Side-chain swaps in a nanobody against YabP

The target is sporulation protein YabP from an unclassified Clostridium, possibly one domain of it: MVEERKQNNINVMQNVVLENREKLNVTGINDILSFDDQVVILSTDLGMLTIKGSELKINKLNIDESEVKIEGNISNIGYSQDTEEKKGENIFSKIFR

The starting nanobody is: QVQLQESGGGLEQPGGSLRLSCATSGVIIGNAFVGWYRQAPGKQRELVATFGRDGSINYADFVEGRFTISRDNAKNTVYLQMNGLRPEDTAVYYCHALAKPPGSSDYYEYWGQGTQVTVSS

Here is the predicted structure of the unmutated complex.
Amino acid sequence: MVEERKQNNINVMQNVVLENREKLNVTGINDILSFDDQVVILSTDLGMLTIKGSELKINKLNIDESEVKIEGNISNIGYSQDTEEKKGENIFSKIFR
Amino acid sequence: QVQLQESGGGLEQPGGSLRLSCATSGVIIGNAFVGWYRQAPGKQRELVATFGRDGSINYADFVEGRFTISRDNAKNTVYLQMNGLRPEDTAVYYCHALAKPPGSSDYYEYWGQGTQVTVSS
């Protein structure tokens, strides 16, 4: 996996492009950690990225291109620190409150 | 053509058990995000249990060891074993996947139509 991303340690640049708070394109992701129609959580090298809203849909996910396209009504986009130390607490429950 | 078909719902008594099945076609579930969500009347849909692409499993806090997700990749089927059922588990349970159709490098999101689980005294 790491070697397959081996274009000389140059990873895909992380871009977060939001159009009209309805269409979100994120590059530079590692994977989706969780998602539903209200919350999408992305793993990235720059931290865990949480997208909140309503009617959220994964339009397309391409792991090889490190890119996800999300559509819906987007209300919040935020980074958080790595929460690996809190694995005893379900990550989904923290998102759903 | 992708389809997710849930089965196994029904009426059960408190403390009882049910096993839900989700038969999938038109996708490969072995390296997909696949799992179960539920929606009770008047409530928002919530995650119950999911597989990640690496086969890791995540459960919602309210499951607390009562439910077990499993899958049979050869049959393209995902299961939810539900034990210790409570009235608050009453909901429509949906199969959900983020998976690749054949010939695609992209993952797409798919939902089943749901199966009703009712727990009464």

The site lies mainly on two stretches of target strand, Asp31 to Asp36 and Lys57 to Asn62, with loop residue Asp37 and helical Ile63 and Asp64 adjoining them. Nonpolar side chains, including Ile32, Phe35, Ile58 and Leu61, sit among charged and polar ones.

Residues are numbered sequentially along each chain, without an antibody numbering scheme. Each variant is made from, and compared with, the best design so far, called the incumbent. All structures and changes in binding described here are computed rather than measured.

1. In the nanobody's CDR3, Leu98 rests against target Phe35, Ile58 and Leu61, while Tyr107 touches target Leu61 and Ile63 and shares a backbone hydrogen bond with Leu61. What follows from Leu98Pro with Tyr107Ser?

Prediction: The variant binds far more weakly, with no reliable pose. Proline may distort the strand and serine gives up an aromatic surface, but their effects cannot be separated.

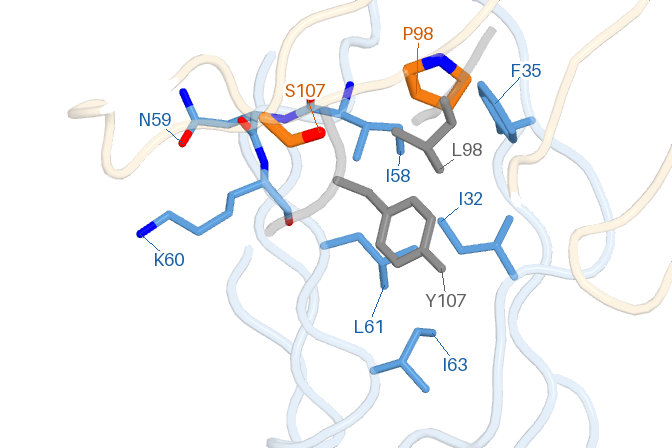
Leu98Pro and Tyr107Ser near target Phe35, Ile58, Leu61 and Ile63, with old side chains gray, new ones orange and target residues blue. Throughout, dashed lines are the polar contacts of just the one model drawn; the text goes by what most predictions agree on, which may be fewer bonds.

2. CDR3 residue Glu109 lies against target Phe35 and Ile58 and hydrogen-bonds to the Ile58 backbone. How does Glu109Tyr fare alongside Leu98Ile, which reshapes the leucine touching those same residues?

Prediction: Binding is much weaker, and the complex cannot be modelled with confidence. Losing the carboxylate could break the backbone bond, and isoleucine may fit differently; either could be responsible.

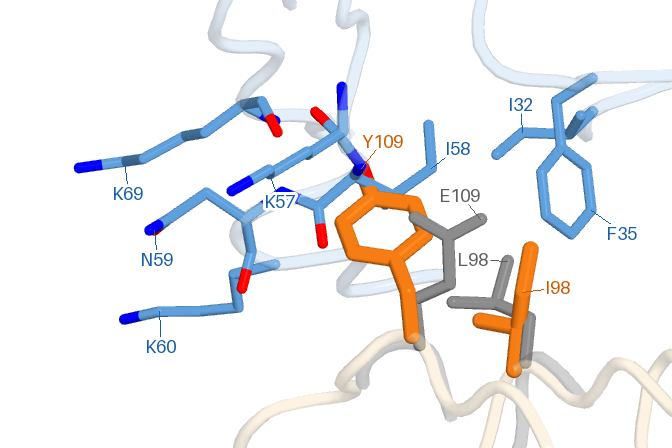
Glu109Tyr and Leu98Ile beside target Phe35, Lys57 and Ile58.

3. Arg53 in CDR2 forms a salt bridge with target Asp31 and touches Ile63. Asp106 in CDR3 pairs with target Lys60 and hydrogen-bonds to Asn62. What do Arg53Ser and Asp106Thr do together?

Prediction: They weaken binding greatly and leave the pose uncertain. Two neutral side chains cannot maintain the two salt bridges, a plausible cause, though neither swap is isolated.

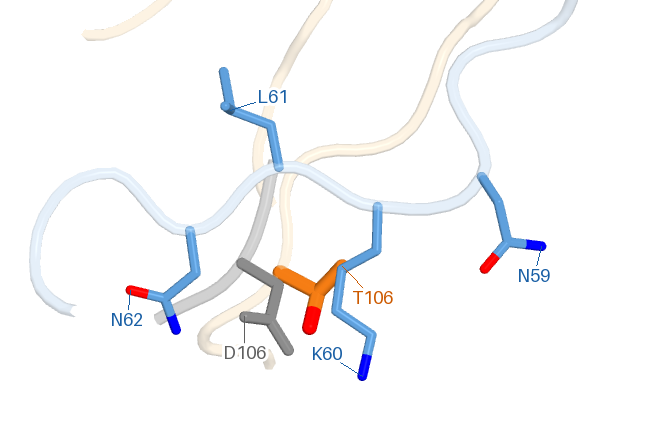
Asp106Thr near target Lys60 and Asn62.

4. The nanobody's Asn58, in CDR2, touches target Phe92, outside the two strands. What is the effect of Asn58Arg?

Prediction: This variant binds more tightly and becomes the incumbent. The arginine only grazes target Ser34, so its contacts do little to explain the gain.

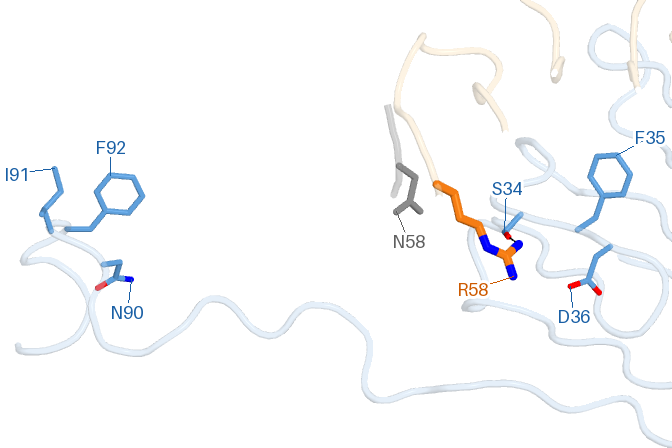
Asn58Arg with target Ser34, Phe35, Asp36 and Phe92.

5. The incumbent's Leu98 touches target Phe35 and Ile58. How does Leu98Thr compare?

Prediction: It binds far more weakly, and no dependable pose emerges. Threonine is shorter and partly polar, so it probably fills this nonpolar patch poorly.

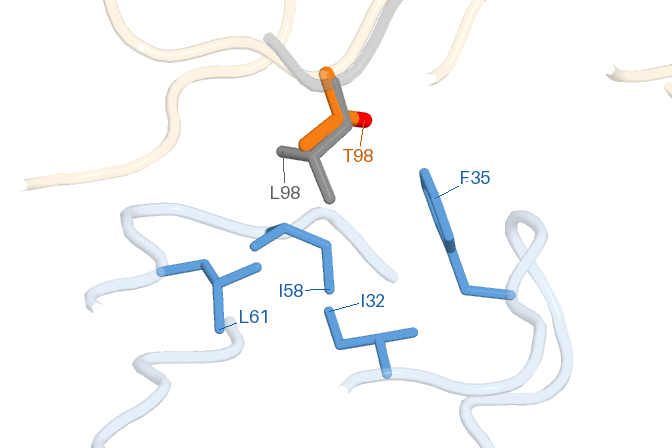
Leu98Thr among target Ile32, Phe35, Ile58 and Leu61.

6. Nanobody Arg58 makes only glancing contact with target Ser34. What happens with Arg58His?

Prediction: Binding weakens, so arginine stays. The histidine meets target Phe96, while nanobody Glu109 loses contact with target Phe35. That loss may reflect a less favorable seating of the nanobody.

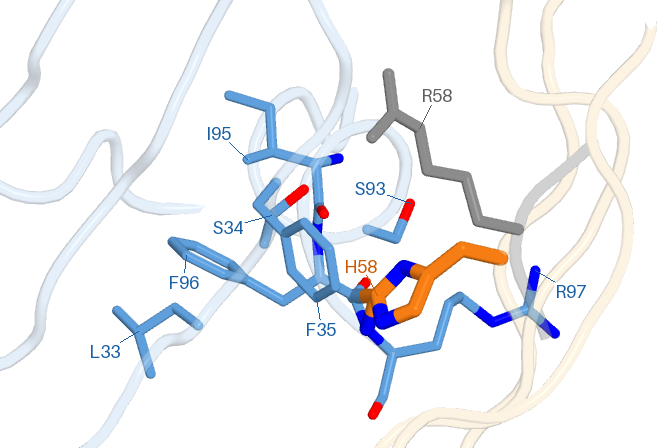
Arg58His near target Ser34 and Phe96.

7. Nanobody Arg53 still pairs with target Asp31 and leans on Ile63. Where does Arg53Tyr lead?

Prediction: It leads to much weaker binding and a doubtful pose. Tyrosine offers bulk but no positive charge, which suggests that the salt bridge to Asp31 matters.

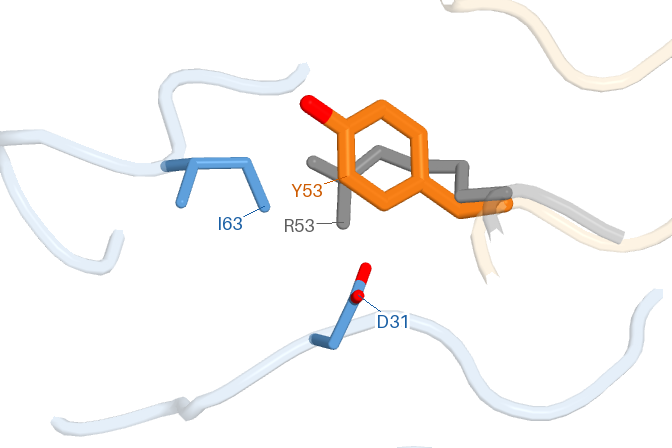
Arg53Tyr beside target Asp31 and Ile63.

8. Arg58Glu reverses the charge of the CDR2 residue that brushes target Ser34. How does binding respond?

Prediction: It tightens, and this variant takes over as incumbent. Glutamate also just brushes Ser34, leaving the gain unexplained by contacts. Since arginine and glutamate each improved on their predecessor, a simple charge preference is unlikely.

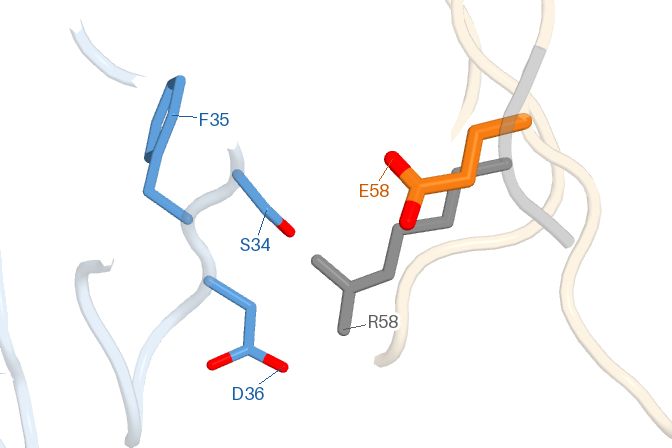
Arg58Glu with target Ser34, Phe35 and Asp36.

9. Nanobody Glu109 touches target Ile58 and hydrogen-bonds to its backbone. What does Glu109Ala do?

Prediction: The nanobody binds far more weakly and cannot be placed reliably. A methyl group cannot accept a hydrogen bond, so an anchor on the target strand is probably lost.

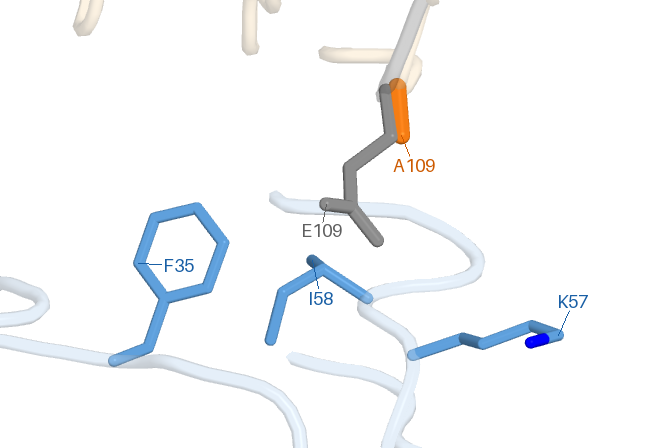
Glu109Ala near target Phe35, Lys57 and Ile58.

10. In the incumbent, which now carries Glu58, Leu98 touches target Phe35 and Ile58, and Tyr107 meets target Leu61 and Ile63. How do Leu98Pro and Tyr107Ser fare in this setting?

Prediction: Binding is again much weaker, with an unresolved pose. The change in CDR2 apparently cannot offset disturbing these CDR3 contacts.

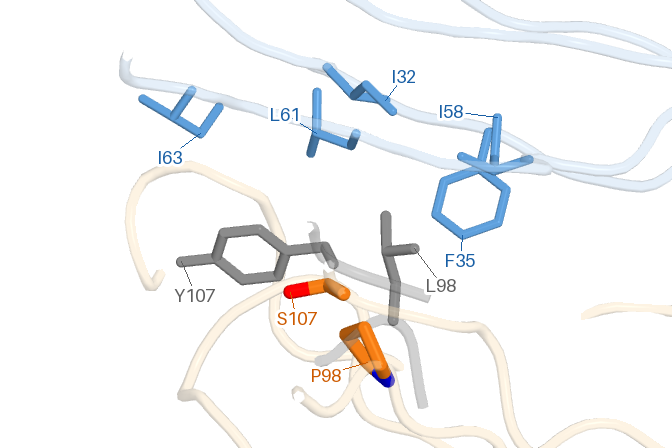
Leu98Pro and Tyr107Ser with target Phe35, Ile58, Leu61 and Ile63.

11. Leu98Met puts a flexible, unbranched side chain where the nanobody's leucine meets target Phe35 and Ile58. What results?

Prediction: Binding weakens sharply, and no trustworthy pose is found. Methionine is also hydrophobic, so the patch seems to need leucine's shape as well as its nonpolar character.

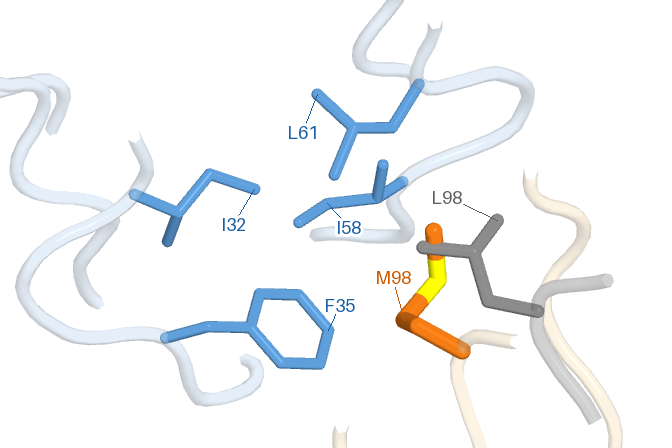
Leu98Met among target Ile32, Phe35, Ile58 and Leu61.

12. Neither Ala32 in CDR1 nor Gly52 in CDR2 touches the target consistently. What comes of Ala32Gly with Gly52Lys?

Prediction: The pair binds more tightly, and both swaps enter the incumbent. Gly32 still has no lasting contact, but Lys52 reaches target Ser34. Nanobody Arg45 also gains a salt bridge to target Asp37, and Leu98 gains contact with target Ile32. The broader interface may explain the improvement, though neither swap can be credited alone.

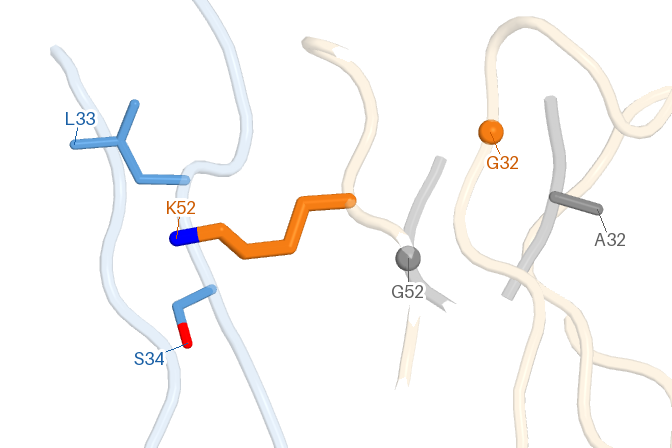
Gly52Lys and Ala32Gly near target Leu33 and Ser34.

13. In CDR3, Leu98 now touches target Ile32, Phe35 and Ile58, and Ser105 hydrogen-bonds to target Asn62. What is the effect of Leu98Ile with Ser105Asn?

Prediction: This variant binds far more weakly. Ile98 only skims target Ile32, Ile58 and Leu61, and Asn105 grazes target Leu61 and Asn62 without the hydrogen bond. Nanobody Phe33 loses target Ser34 and Phe35, and Lys52 loses Ser34. Framework Tyr37 gains a hydrogen bond to the target's Phe35 backbone and Gln44 meets target Gln38, but these apparently cannot repay the looser center. Either swap could contribute.

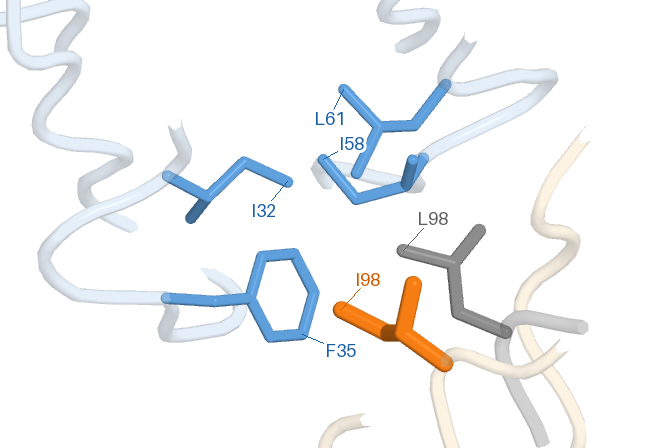
Leu98Ile beside target Ile32, Phe35, Ile58 and Leu61.

14. Phe33 in CDR1 lies across target Ile32, Ser34 and Phe35. How does Phe33Arg fare?

Prediction: Binding is far weaker, and the pose becomes unreliable. The swap probably trades good aromatic packing for a charge on a largely nonpolar surface.

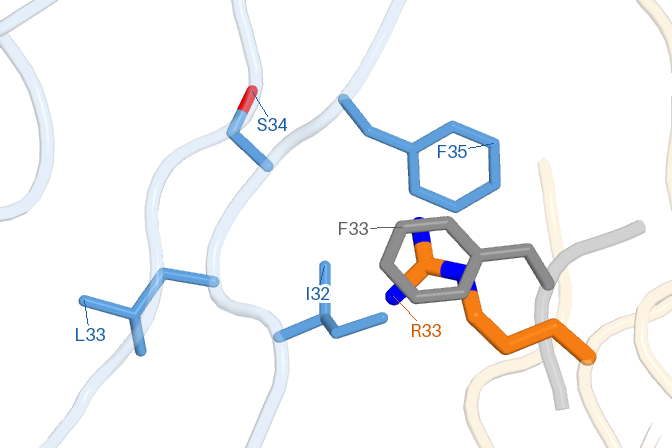
Phe33Arg with target Ile32, Ser34 and Phe35.

15. In CDR3, His96 touches target Phe35, while Glu109 touches target Phe35, Lys57 and Ile58 and bonds to the Ile58 backbone. What do His96Phe and Glu109Val bring?

Prediction: They bring much weaker binding, without a credible pose. Valine cannot make the side-chain hydrogen bond, consistent with the alanine result, so the effect of Phe96 itself remains unknown.

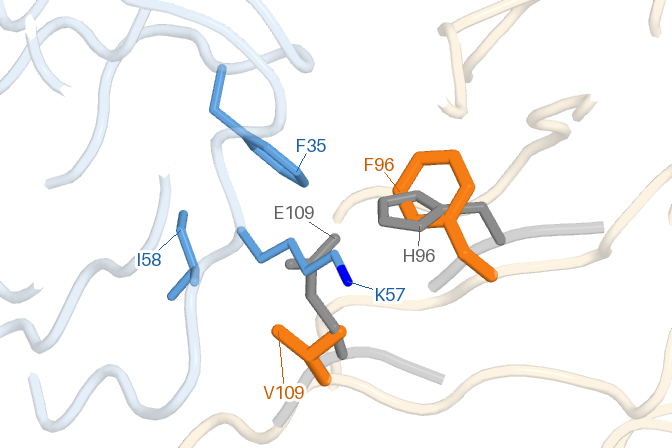
Glu109Val and His96Phe near target Phe35, Lys57 and Ile58.

16. Nanobody Tyr107 contacts target Leu61 and Ile63, and its backbone bonds to that of Leu61. What happens with Tyr107Ala?

Prediction: The variant binds more weakly, and the incumbent stands. Alanine keeps the backbone bond and the Leu61 contact but no longer reaches Ile63, the likely cost. Elsewhere, nanobody Tyr37 and Lys52 gain hydrogen bonds to the backbones of target Phe35 and Leu33, respectively, while Lys52 leaves Ser34.

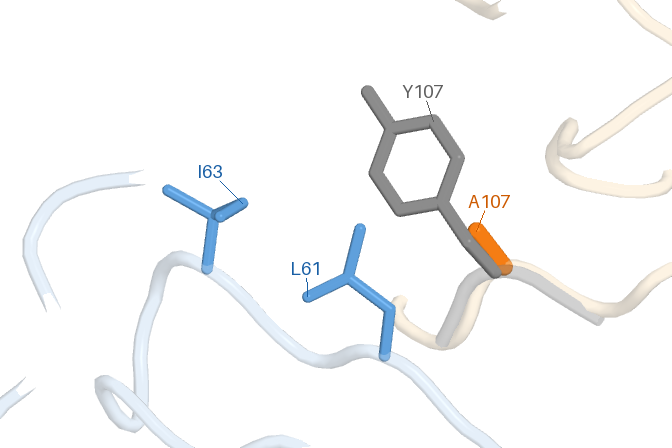
Tyr107Ala beside target Leu61 and Ile63.

The best design overall is variant 12, which differs from the start by Ala32Gly, Gly52Lys and Asn58Glu. It is predicted to bind far more tightly than the starting nanobody, with a confidently modelled interface.

Its sequence is: QVQLQESGGGLEQPGGSLRLSCATSGVIIGNGFVGWYRQAPGKQRELVATFKRDGSIEYADFVEGRFTISRDNAKNTVYLQMNGLRPEDTAVYYCHALAKPPGSSDYYEYWGQGTQVTVSS

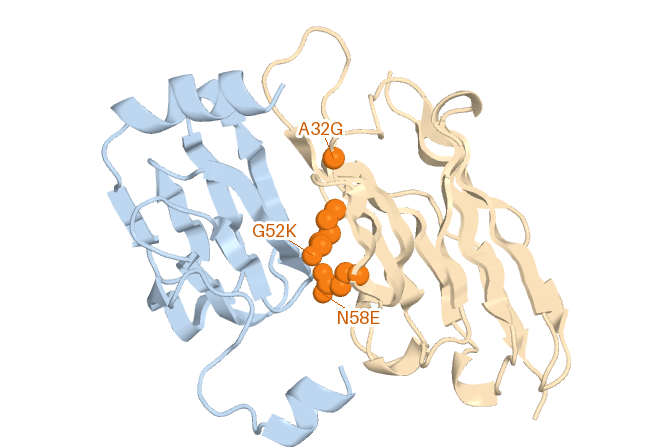
The final complex, with the target pale blue, the nanobody pale orange and side chains that differ from the start as orange spheres.

The predictions favor close nonpolar cover for target Ile32, Phe35 and Ile58, supplied by nanobody Phe33 and Leu98, with His96 alongside. Along the second target strand, they favor glutamate at nanobody position 109 to bond to the Ile58 backbone, and an aromatic residue at 107 that reaches Ile63 while its backbone pairs with Leu61. Target Asp31 appears to want the positive charge of nanobody Arg53. Nanobody Ser105 and Asp106 give target Asn62 polar partners, though neither was changed alone.

The room for improvement appears around target Ser34, where the final model has nanobody Lys52 in contact and Glu58 forming a hydrogen bond. The predictions argue against replacing leucine at nanobody position 98, even with another hydrophobic residue, putting arginine at 33, trimming the ring at 107, or removing the charged side chains at 53 and 109.